User: The target is a response regulator from Gemmatimonas sp.

Target sequence: MSVLAAVRHVLVVDDHADAAESLALLLQREGHSVDVAFDGRDALAQYERAHHDAVIMDIGLPVLDGYECARAMRRVQGDRALLLIALTGWGHPEDRRRSEASGFDHHLVKPVRPSELNALLVAAQRTE

Starting binder: MKLLKEYTVRLKLRSGKEYDVLVQIFDDNGEIAMDMTVTNVETGKTLKQKEEPIKIPYEDFKDNPEGLEPSKALVAYYFNYYFGDRLKNQ

Predicted starting complex, target first:
């Protein structure tokens, strides 16, 4: 049984603009359509307009509560599918619980291998 | 660990600052590992990677036109992760 690889519409959120853009470029090379946001307010506004299939968010932002942003996205998601991936600088077990409580589907510790991120993105495209 | 290849990539940040990244690729027991040394083009100041060489799986070379050489995009990704905060505070 073959899996049809579909292009995902991805939102990358990171206050380090160069980091967000470099990750976006790598995901674009995998065929995804990628938007970038540099803070949670902009990220939520973009999600409300475009309803991205996946959001990859660095929750270690100094002025943005990535957990609150994720909860807000879950509230406005409606019936649409959304893959939420949290990126963090360290993987303490209580951070994993907090990520799950905020609605993240995955919690990954940086640096995340681009192939690992892409595997998560394409895995959600499997047909039943 | 055996050095396989080294080359320099010039990266330009959104700030306009430019860095030369010396990329060294190693064979580490059949795995490919990358180490970076970063030089600020304007000042000549050099920073070495503090972390162990980065293991790069074959999947991350997939669709890479340079073959066994990490793409400029992949180098930029790890550069921003490992050096971003260190350069922000300098």
């Amino acid at each position: 049984m073959s899996v049809l690889a579909a292009v995902r519409h991805v939102l990358v959120v990171d206050d380090h603009a160069d980091a967000a853009e470099s990750l976006a470029l790598l995901l674009q090379r995998e065929g995804h359509s990628v938007d970038v946001a540099f803070d949670g307010r902009d990220a939520l506004a973009q999600y409300e307009r475009a309803h991205h299939d996946a959001v990859i968010m660095d929750i270690g932002l100094p002025v943005l509560d990535g957990y609150e942003c994720a909860r807000a996205m879950r509230r406005v998601q409606g019936d649409r599918a959304l893959l939420l991936i949290a990126l963090t600088g360290w993987g303490h077990p209580e951070d994993r619980r907090r990520s799950e409580a905020s609605g993240f589907d995955h919690h990954l510790v940086k640096p995340v291998r681009p192939s690992e991120l892409n595997a998560l993105l394409v895995a959600a495209q499997r047909t039943e | 660990m055996k050095l396989l290849k080294e080359y320099t990539v010039r990266l330009k940040l959104r700030s306009g600052k430019e860095y030369d990244v010396l990329v060294q690729i190693f064979d580490d027991n059949g795995e490919i590992a990358m180490d970076m040394t970063v030089t600020n083009v304007e000042t000549g100041k050099t920073l070495k990677q503090k972390e162990e060489p980065i293991k790069i799986p074959y999947e991350d070379f997939k669709d890479n036109p340079e073959g066994l050489e990490p793409s400029k995009a992949l180098v930029a990704y790890y550069f921003n992760y490992y050096f971003g905060d260190r350069l922000k505070n300098q």

All binding effects here are estimated from computed structures, and none has been tested experimentally. What does Q49L+Y81H do to the binder?

Advisor: Q49L+Y81H is predicted to bind better and becomes the template for further mutations. On the binder's helix, H81 still rests against target K110 and P111, though it gives up the tyrosine's hydrogen bond to the K110 backbone. Loop position 49 has no stable contact before or after. The contacts do not explain the gain, and neither mutation can be credited alone.

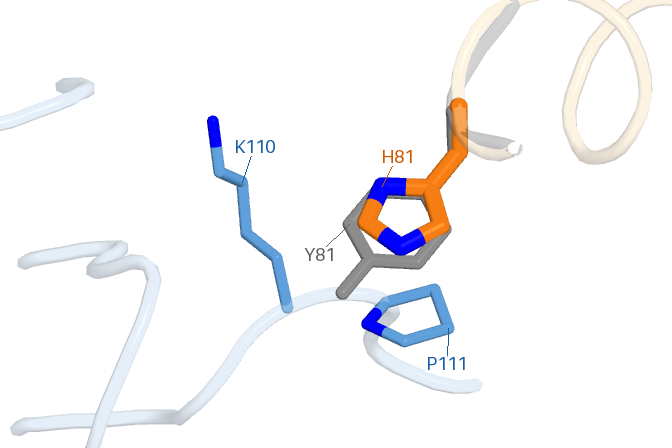
Y81H beside target K110 and P111, with the old side chain gray, the new one orange and target residues blue. Dashes in these pictures mark polar contacts in a single prediction; the description keeps to bonds found in a majority of the models.

User: What about R14N+L74K?

Advisor: Predicted affinity falls sharply. The binder's loop residue R14 lies against target A17, D18, E21 and F38 and forms a salt bridge with E21. Asparagine hydrogen-bonds to D18 and E21 but loses the charge pairing and most of the packing. On the helix, K74 keeps the leucine's contact with target L26 but not P114, and its charge probably suits this nonpolar patch poorly.

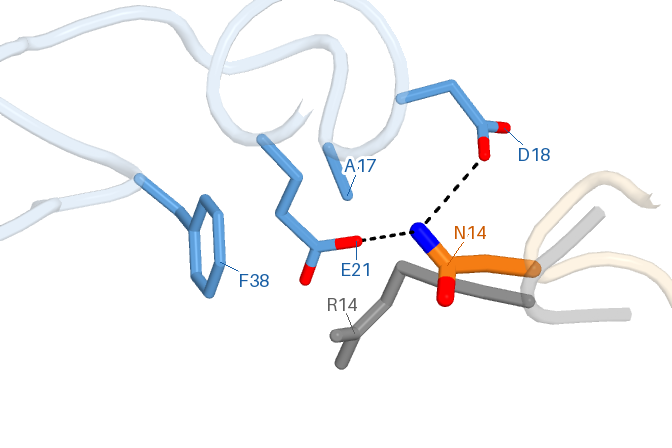
R14N with target A17, D18, E21 and F38.

User: How does R14H+D60L fare?

Advisor: It comes out behind in the prediction. Binder H14 still touches target A17 and E21, but a hydrogen bond replaces the salt bridge. In another binder loop, D60 sits against target P114 and S115 and hydrogen-bonds to both the backbone and side chain of S115. Leucine's side chain cannot form those bonds and finds no lasting contact.

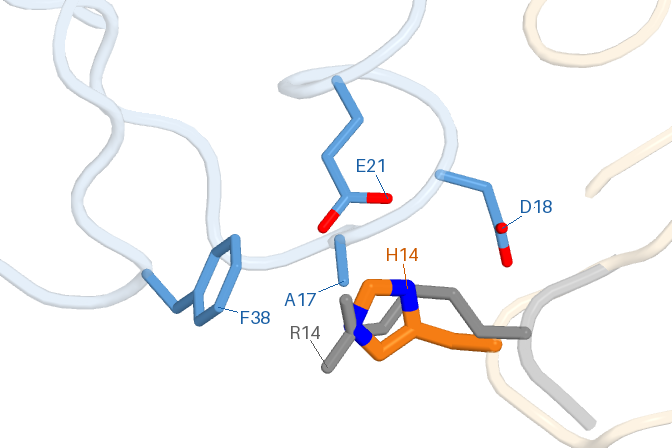
R14H alongside target A17, D18, E21 and F38.

User: And D63N+H81E?

Advisor: This design is predicted to bind worse. Binder loop residue D63 leans on target R29, which asparagine only grazes. E81 loses the histidine's contacts with target K110 and P111 and sits near target D14, suggesting repulsion between the acidic side chains.

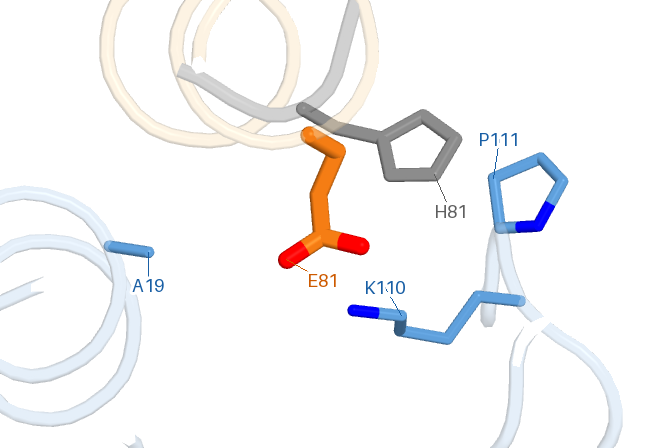
H81E with target A19, K110 and P111.

User: What happens with R14V+A73L?

Advisor: The result is a large predicted loss. V14 keeps its backbone hydrogen bond and packing with target D18 but no longer reaches A17, E21 or F38. On the helix, L73 adds target R29 to the alanine's contacts with L25 and L26, while neighboring binder L74 loses L26. The extra bulk may disturb how the helix sits.

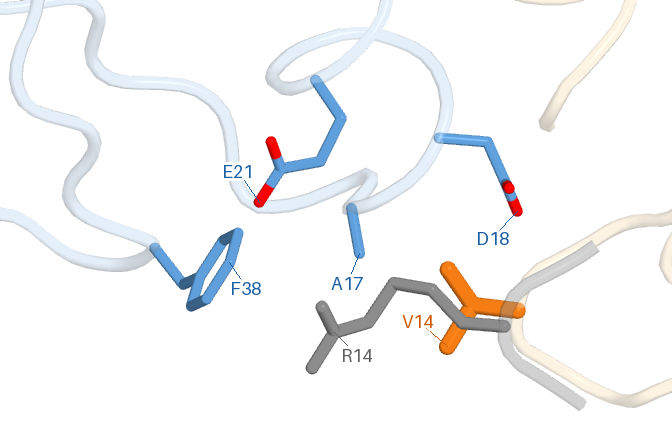
R14V near target A17, D18, E21 and F38.

User: What does Y78R+Y82E do?

Advisor: It is predicted to bind far worse. Both helix tyrosines lie against target P111; R78 retains that contact, but E82 does not. Binder Y77 also loses target P114, despite a new salt bridge nearby between binder E59 and target R113. Aromatic rings generally pack well on proline, so charged side chains are probably poor substitutes.

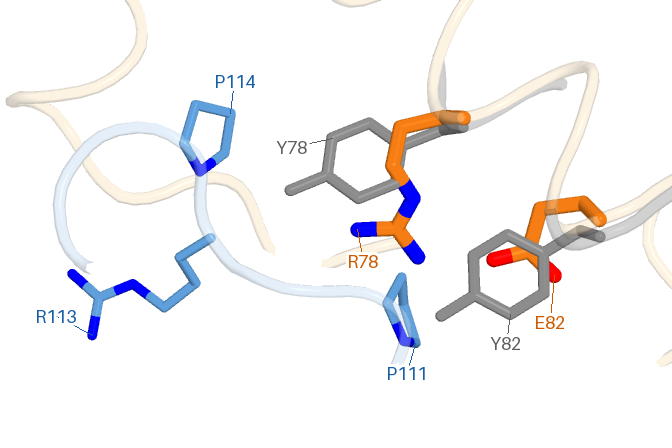
Y78R+Y82E with target P111, R113 and P114.

User: How about L13I+Y77L?

Advisor: Predicted affinity drops steeply. Strand position 13 touches target D18 either way. The helix residue Y77 nestles against target L23, L26 and P114 and hydrogen-bonds to the V112 backbone; leucine keeps the packing but lacks the hydroxyl for that bond. Binder R14 also loses packing with target D18 and E21, and new polar contacts elsewhere apparently do not compensate.

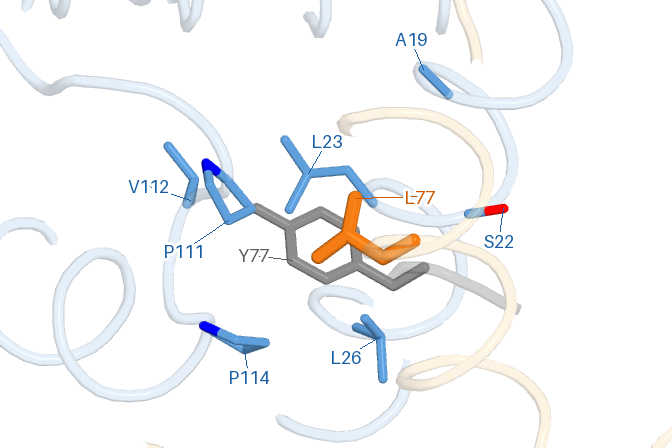
Y77L among target residues including L23, L26, V112 and P114.

User: What is predicted for R14Y+Y78E?

Advisor: It comes out far behind in the prediction. The binder has no reliable modeled placement, so its new contacts are unknown. The mutations remove both the arginine that pairs with target E21 and a ring that covers target P111, and either could matter.

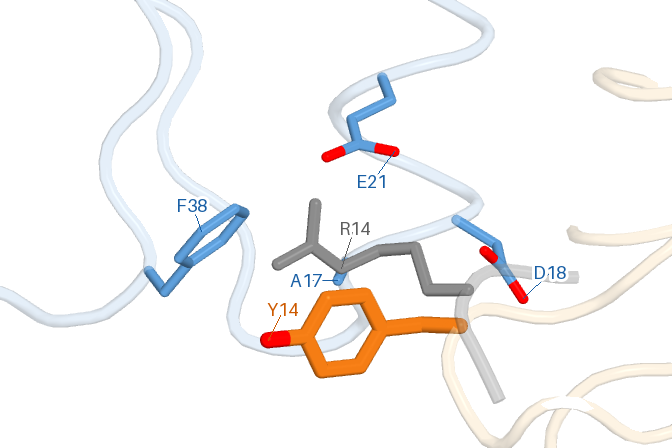
R14Y with target A17, D18, E21 and F38.

User: And P57Q+N80V?

Advisor: That gives a predicted loss. Loop residue Q57 touches target R113 as proline does. On the helix, V80 stays against target D18 and A19 but lacks the asparagine's hydrogen bonds to S22 and the D18 backbone. Binder D60 also loses its packing against target P114 and S115, so the cause could lie at either site.

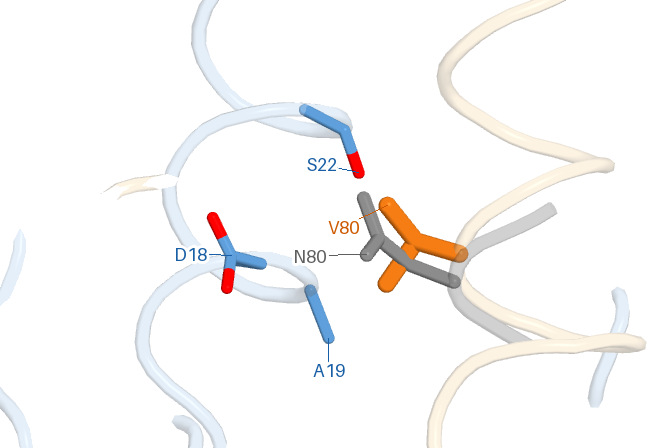
N80V beside target D18, A19 and S22.

User: What comes of I54P+A76M?

Advisor: Predicted affinity rises, and this design becomes the template. Where helix residue A76 only brushes target S22, the longer methionine settles against it. Loop position 54 makes no stable contact, but adjacent binder K55 gains a backbone hydrogen bond to target R113, perhaps because proline shapes the loop. Either change may help, even though binder N80 loses its bond to target S22.

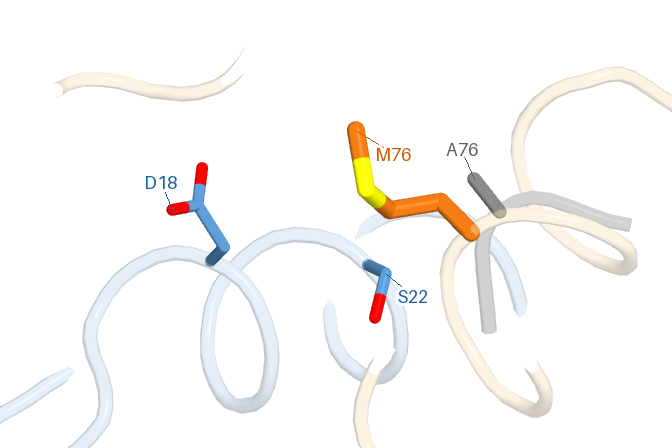
A76M with target D18 and S22.

User: How does V38A+A73V compare?

Advisor: It is predicted to bind worse than the template. Binder strand position 38 has no lasting target contact, and V73 touches target L25 and L26 just as alanine does. The contacts leave this loss unexplained.

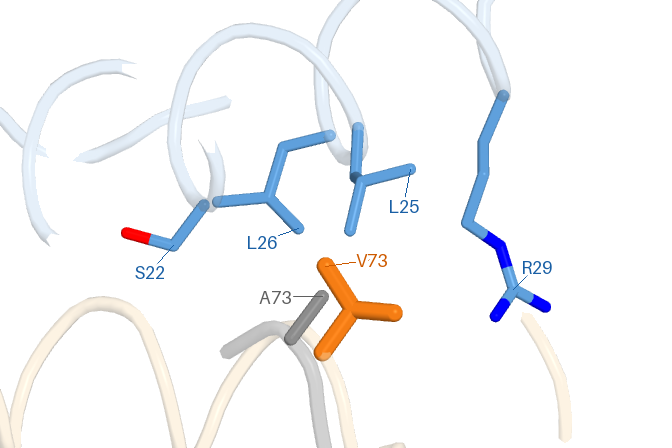
A73V near target S22, L25, L26 and R29.

User: What about D63S+S71G?

Advisor: Predicted affinity falls. In this template, binder D63 forms a salt bridge with target R29, which neutral serine cannot replace. Loop residue S71 only skims target L26 and R29, and glycine loses even that. The missing charge pair is a plausible cause, though it is not isolated.

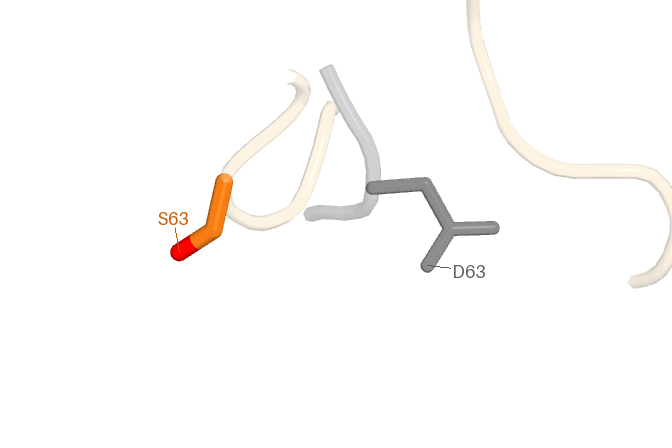
D63S with the old binder laid onto the new pose and no target residue close enough to draw.

User: What follows from K62E+Y78Q?

Advisor: A large predicted loss follows. Binder loop residue K62 forms a salt bridge with target E30, and glutamate puts a like charge there instead. Q78 also loses the tyrosine's contact with target P111. Repulsion and lost ring packing may both contribute.

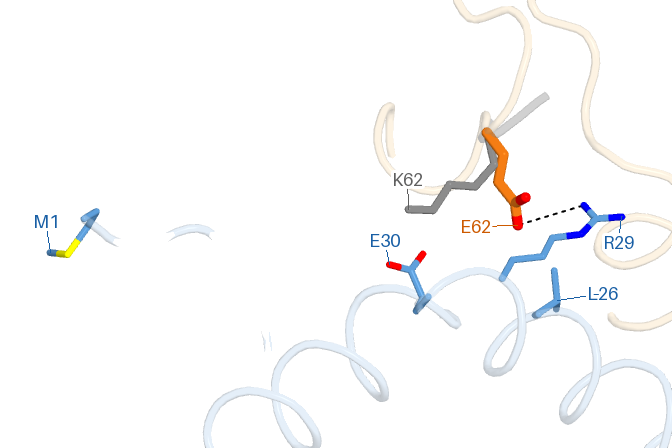
K62E with target M1, L26, R29 and E30.

User: And Y82T+D85E?

Advisor: This design is predicted to bind much worse. T82 still touches target P111, while E85 loses the aspartate's faint contact with target H16. Farther along the same helix, binder A73 and L74 lose target L26, and M76 loses target S22. Other helix contacts appear, which suggests a shift into a less favorable position.

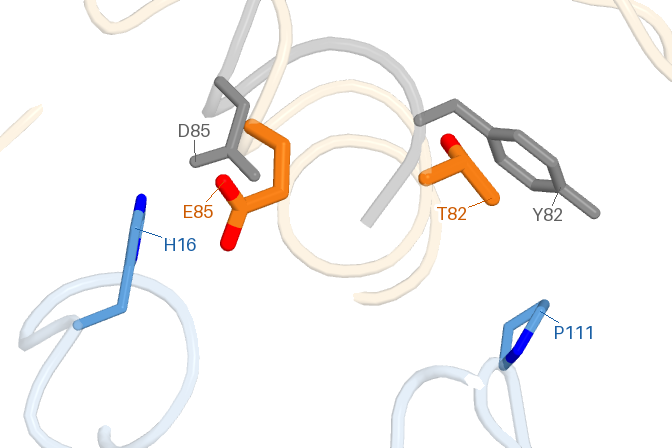
Y82T+D85E beside target H16 and P111.

User: How does P57A+N80A fare?

Advisor: It comes out ahead in the prediction and becomes the template. A57 only grazes target R113 and S115, whereas proline sits against R113. A80 keeps target A19 but gives up the packing and hydrogen bond with D18, which binder M76 now touches. Alanine favors helices and may leave room for the methionine, but the two mutations' contributions cannot be separated.

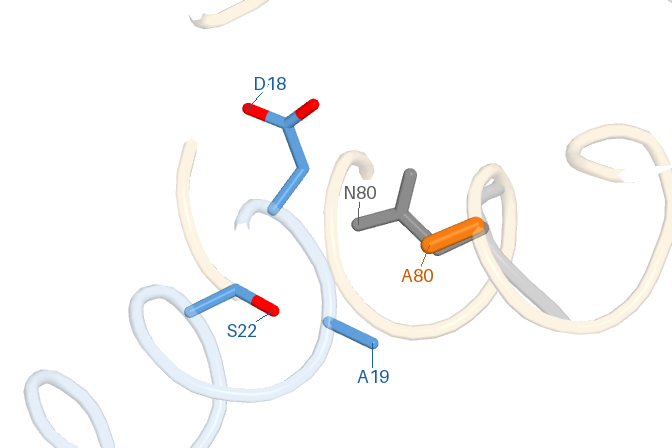
N80A with target D18, A19 and S22.

User: What does K55L+Y77L do?

Advisor: Predicted affinity falls a long way. Loop position 55 keeps its backbone hydrogen bond to target R113. L77 touches target A19, L23 and L26 but loses V112 and P114, including the bond to the V112 backbone. Binder K62 also parts from target E30. As with the earlier Y77L design, hydrophobicity alone seems insufficient here.

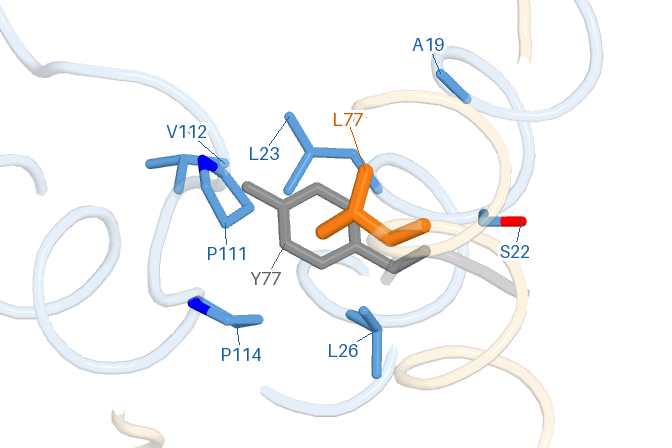
Y77L with target residues including A19, L23, L26, V112 and P114.

User: What about D63T+Y77V?

Advisor: It lands far behind in the prediction. T63 loses the salt bridge to target R29. The short V77 touches target S22 and L23 but loses L26, V112 and P114, along with the hydrogen bond. Valine probably cannot span the surface that tyrosine covers.

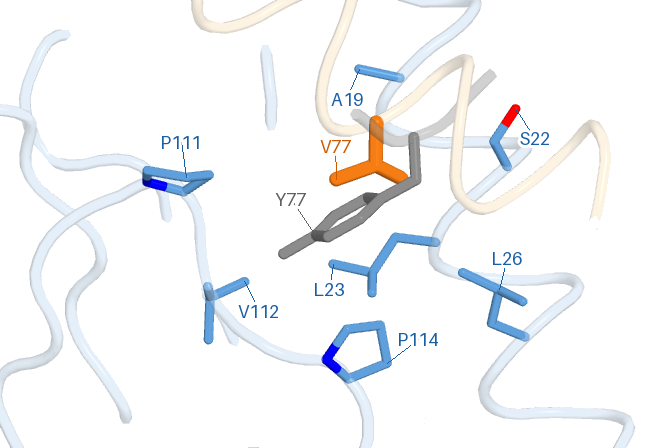
Y77V among target residues including S22, L23, L26, V112 and P114.

User: And D60G+D63G?

Advisor: This is predicted to bind far worse. Neither glycine holds a target contact, so the hydrogen bonds to target S115, the packing with P114 and S115, and the salt bridge with R29 all disappear. Glycine may also make this binder loop too flexible.

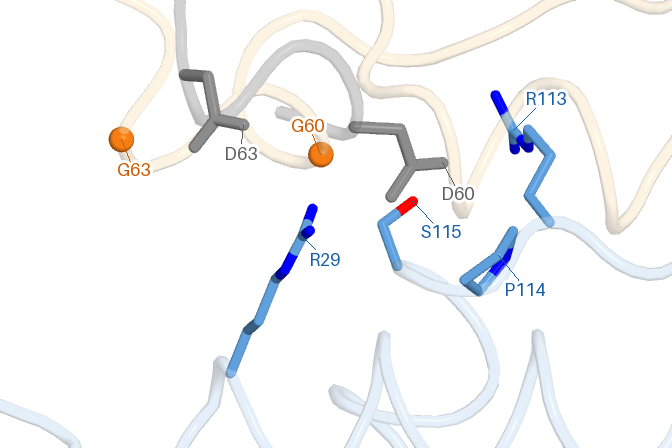
D60G+D63G with target R29, R113, P114 and S115.

User: Which design is best overall?

Advisor: The design carrying Q49L+I54P+P57A+A76M+N80A+Y81H is predicted to bind far better than the start, and its interface is modeled with confidence.

Final binder: MKLLKEYTVRLKLRSGKEYDVLVQIFDDNGEIAMDMTVTNVETGKTLKLKEEPPKIAYEDFKDNPEGLEPSKALVMYYFAHYFGDRLKNQ

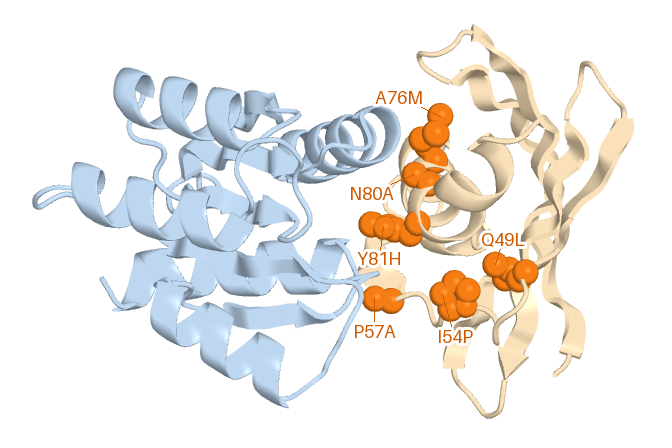
The whole final complex, with the target pale blue, the binder pale orange and side chains that differ from the start as orange spheres.

User: What does this target want from a binder?

Advisor: The predictions favor a helix with nonpolar and aromatic side chains facing the target's leucines and prolines. Binder Y77 spans target L23, L26 and P114 while bonding to the V112 backbone, and L74 packs beside it. Binder Y78, H81 and Y82 supply rings around target P111. Small alanines at 73 and 80 suit the helix, with a longer methionine at 76 reaching target D18 and S22.

In the loops, they favor matched polar partners: binder R14 with target E21, D60 with target S115, K62 with target E30, and D63 with target R29. They disfavor breaking those pairs, replacing Y77 with an aliphatic residue, removing the rings at 78 or 82, enlarging 73, or placing lysine at 74 or glutamate at 62 or 81. Because every design changes two residues together, each preference for a single position remains an inference.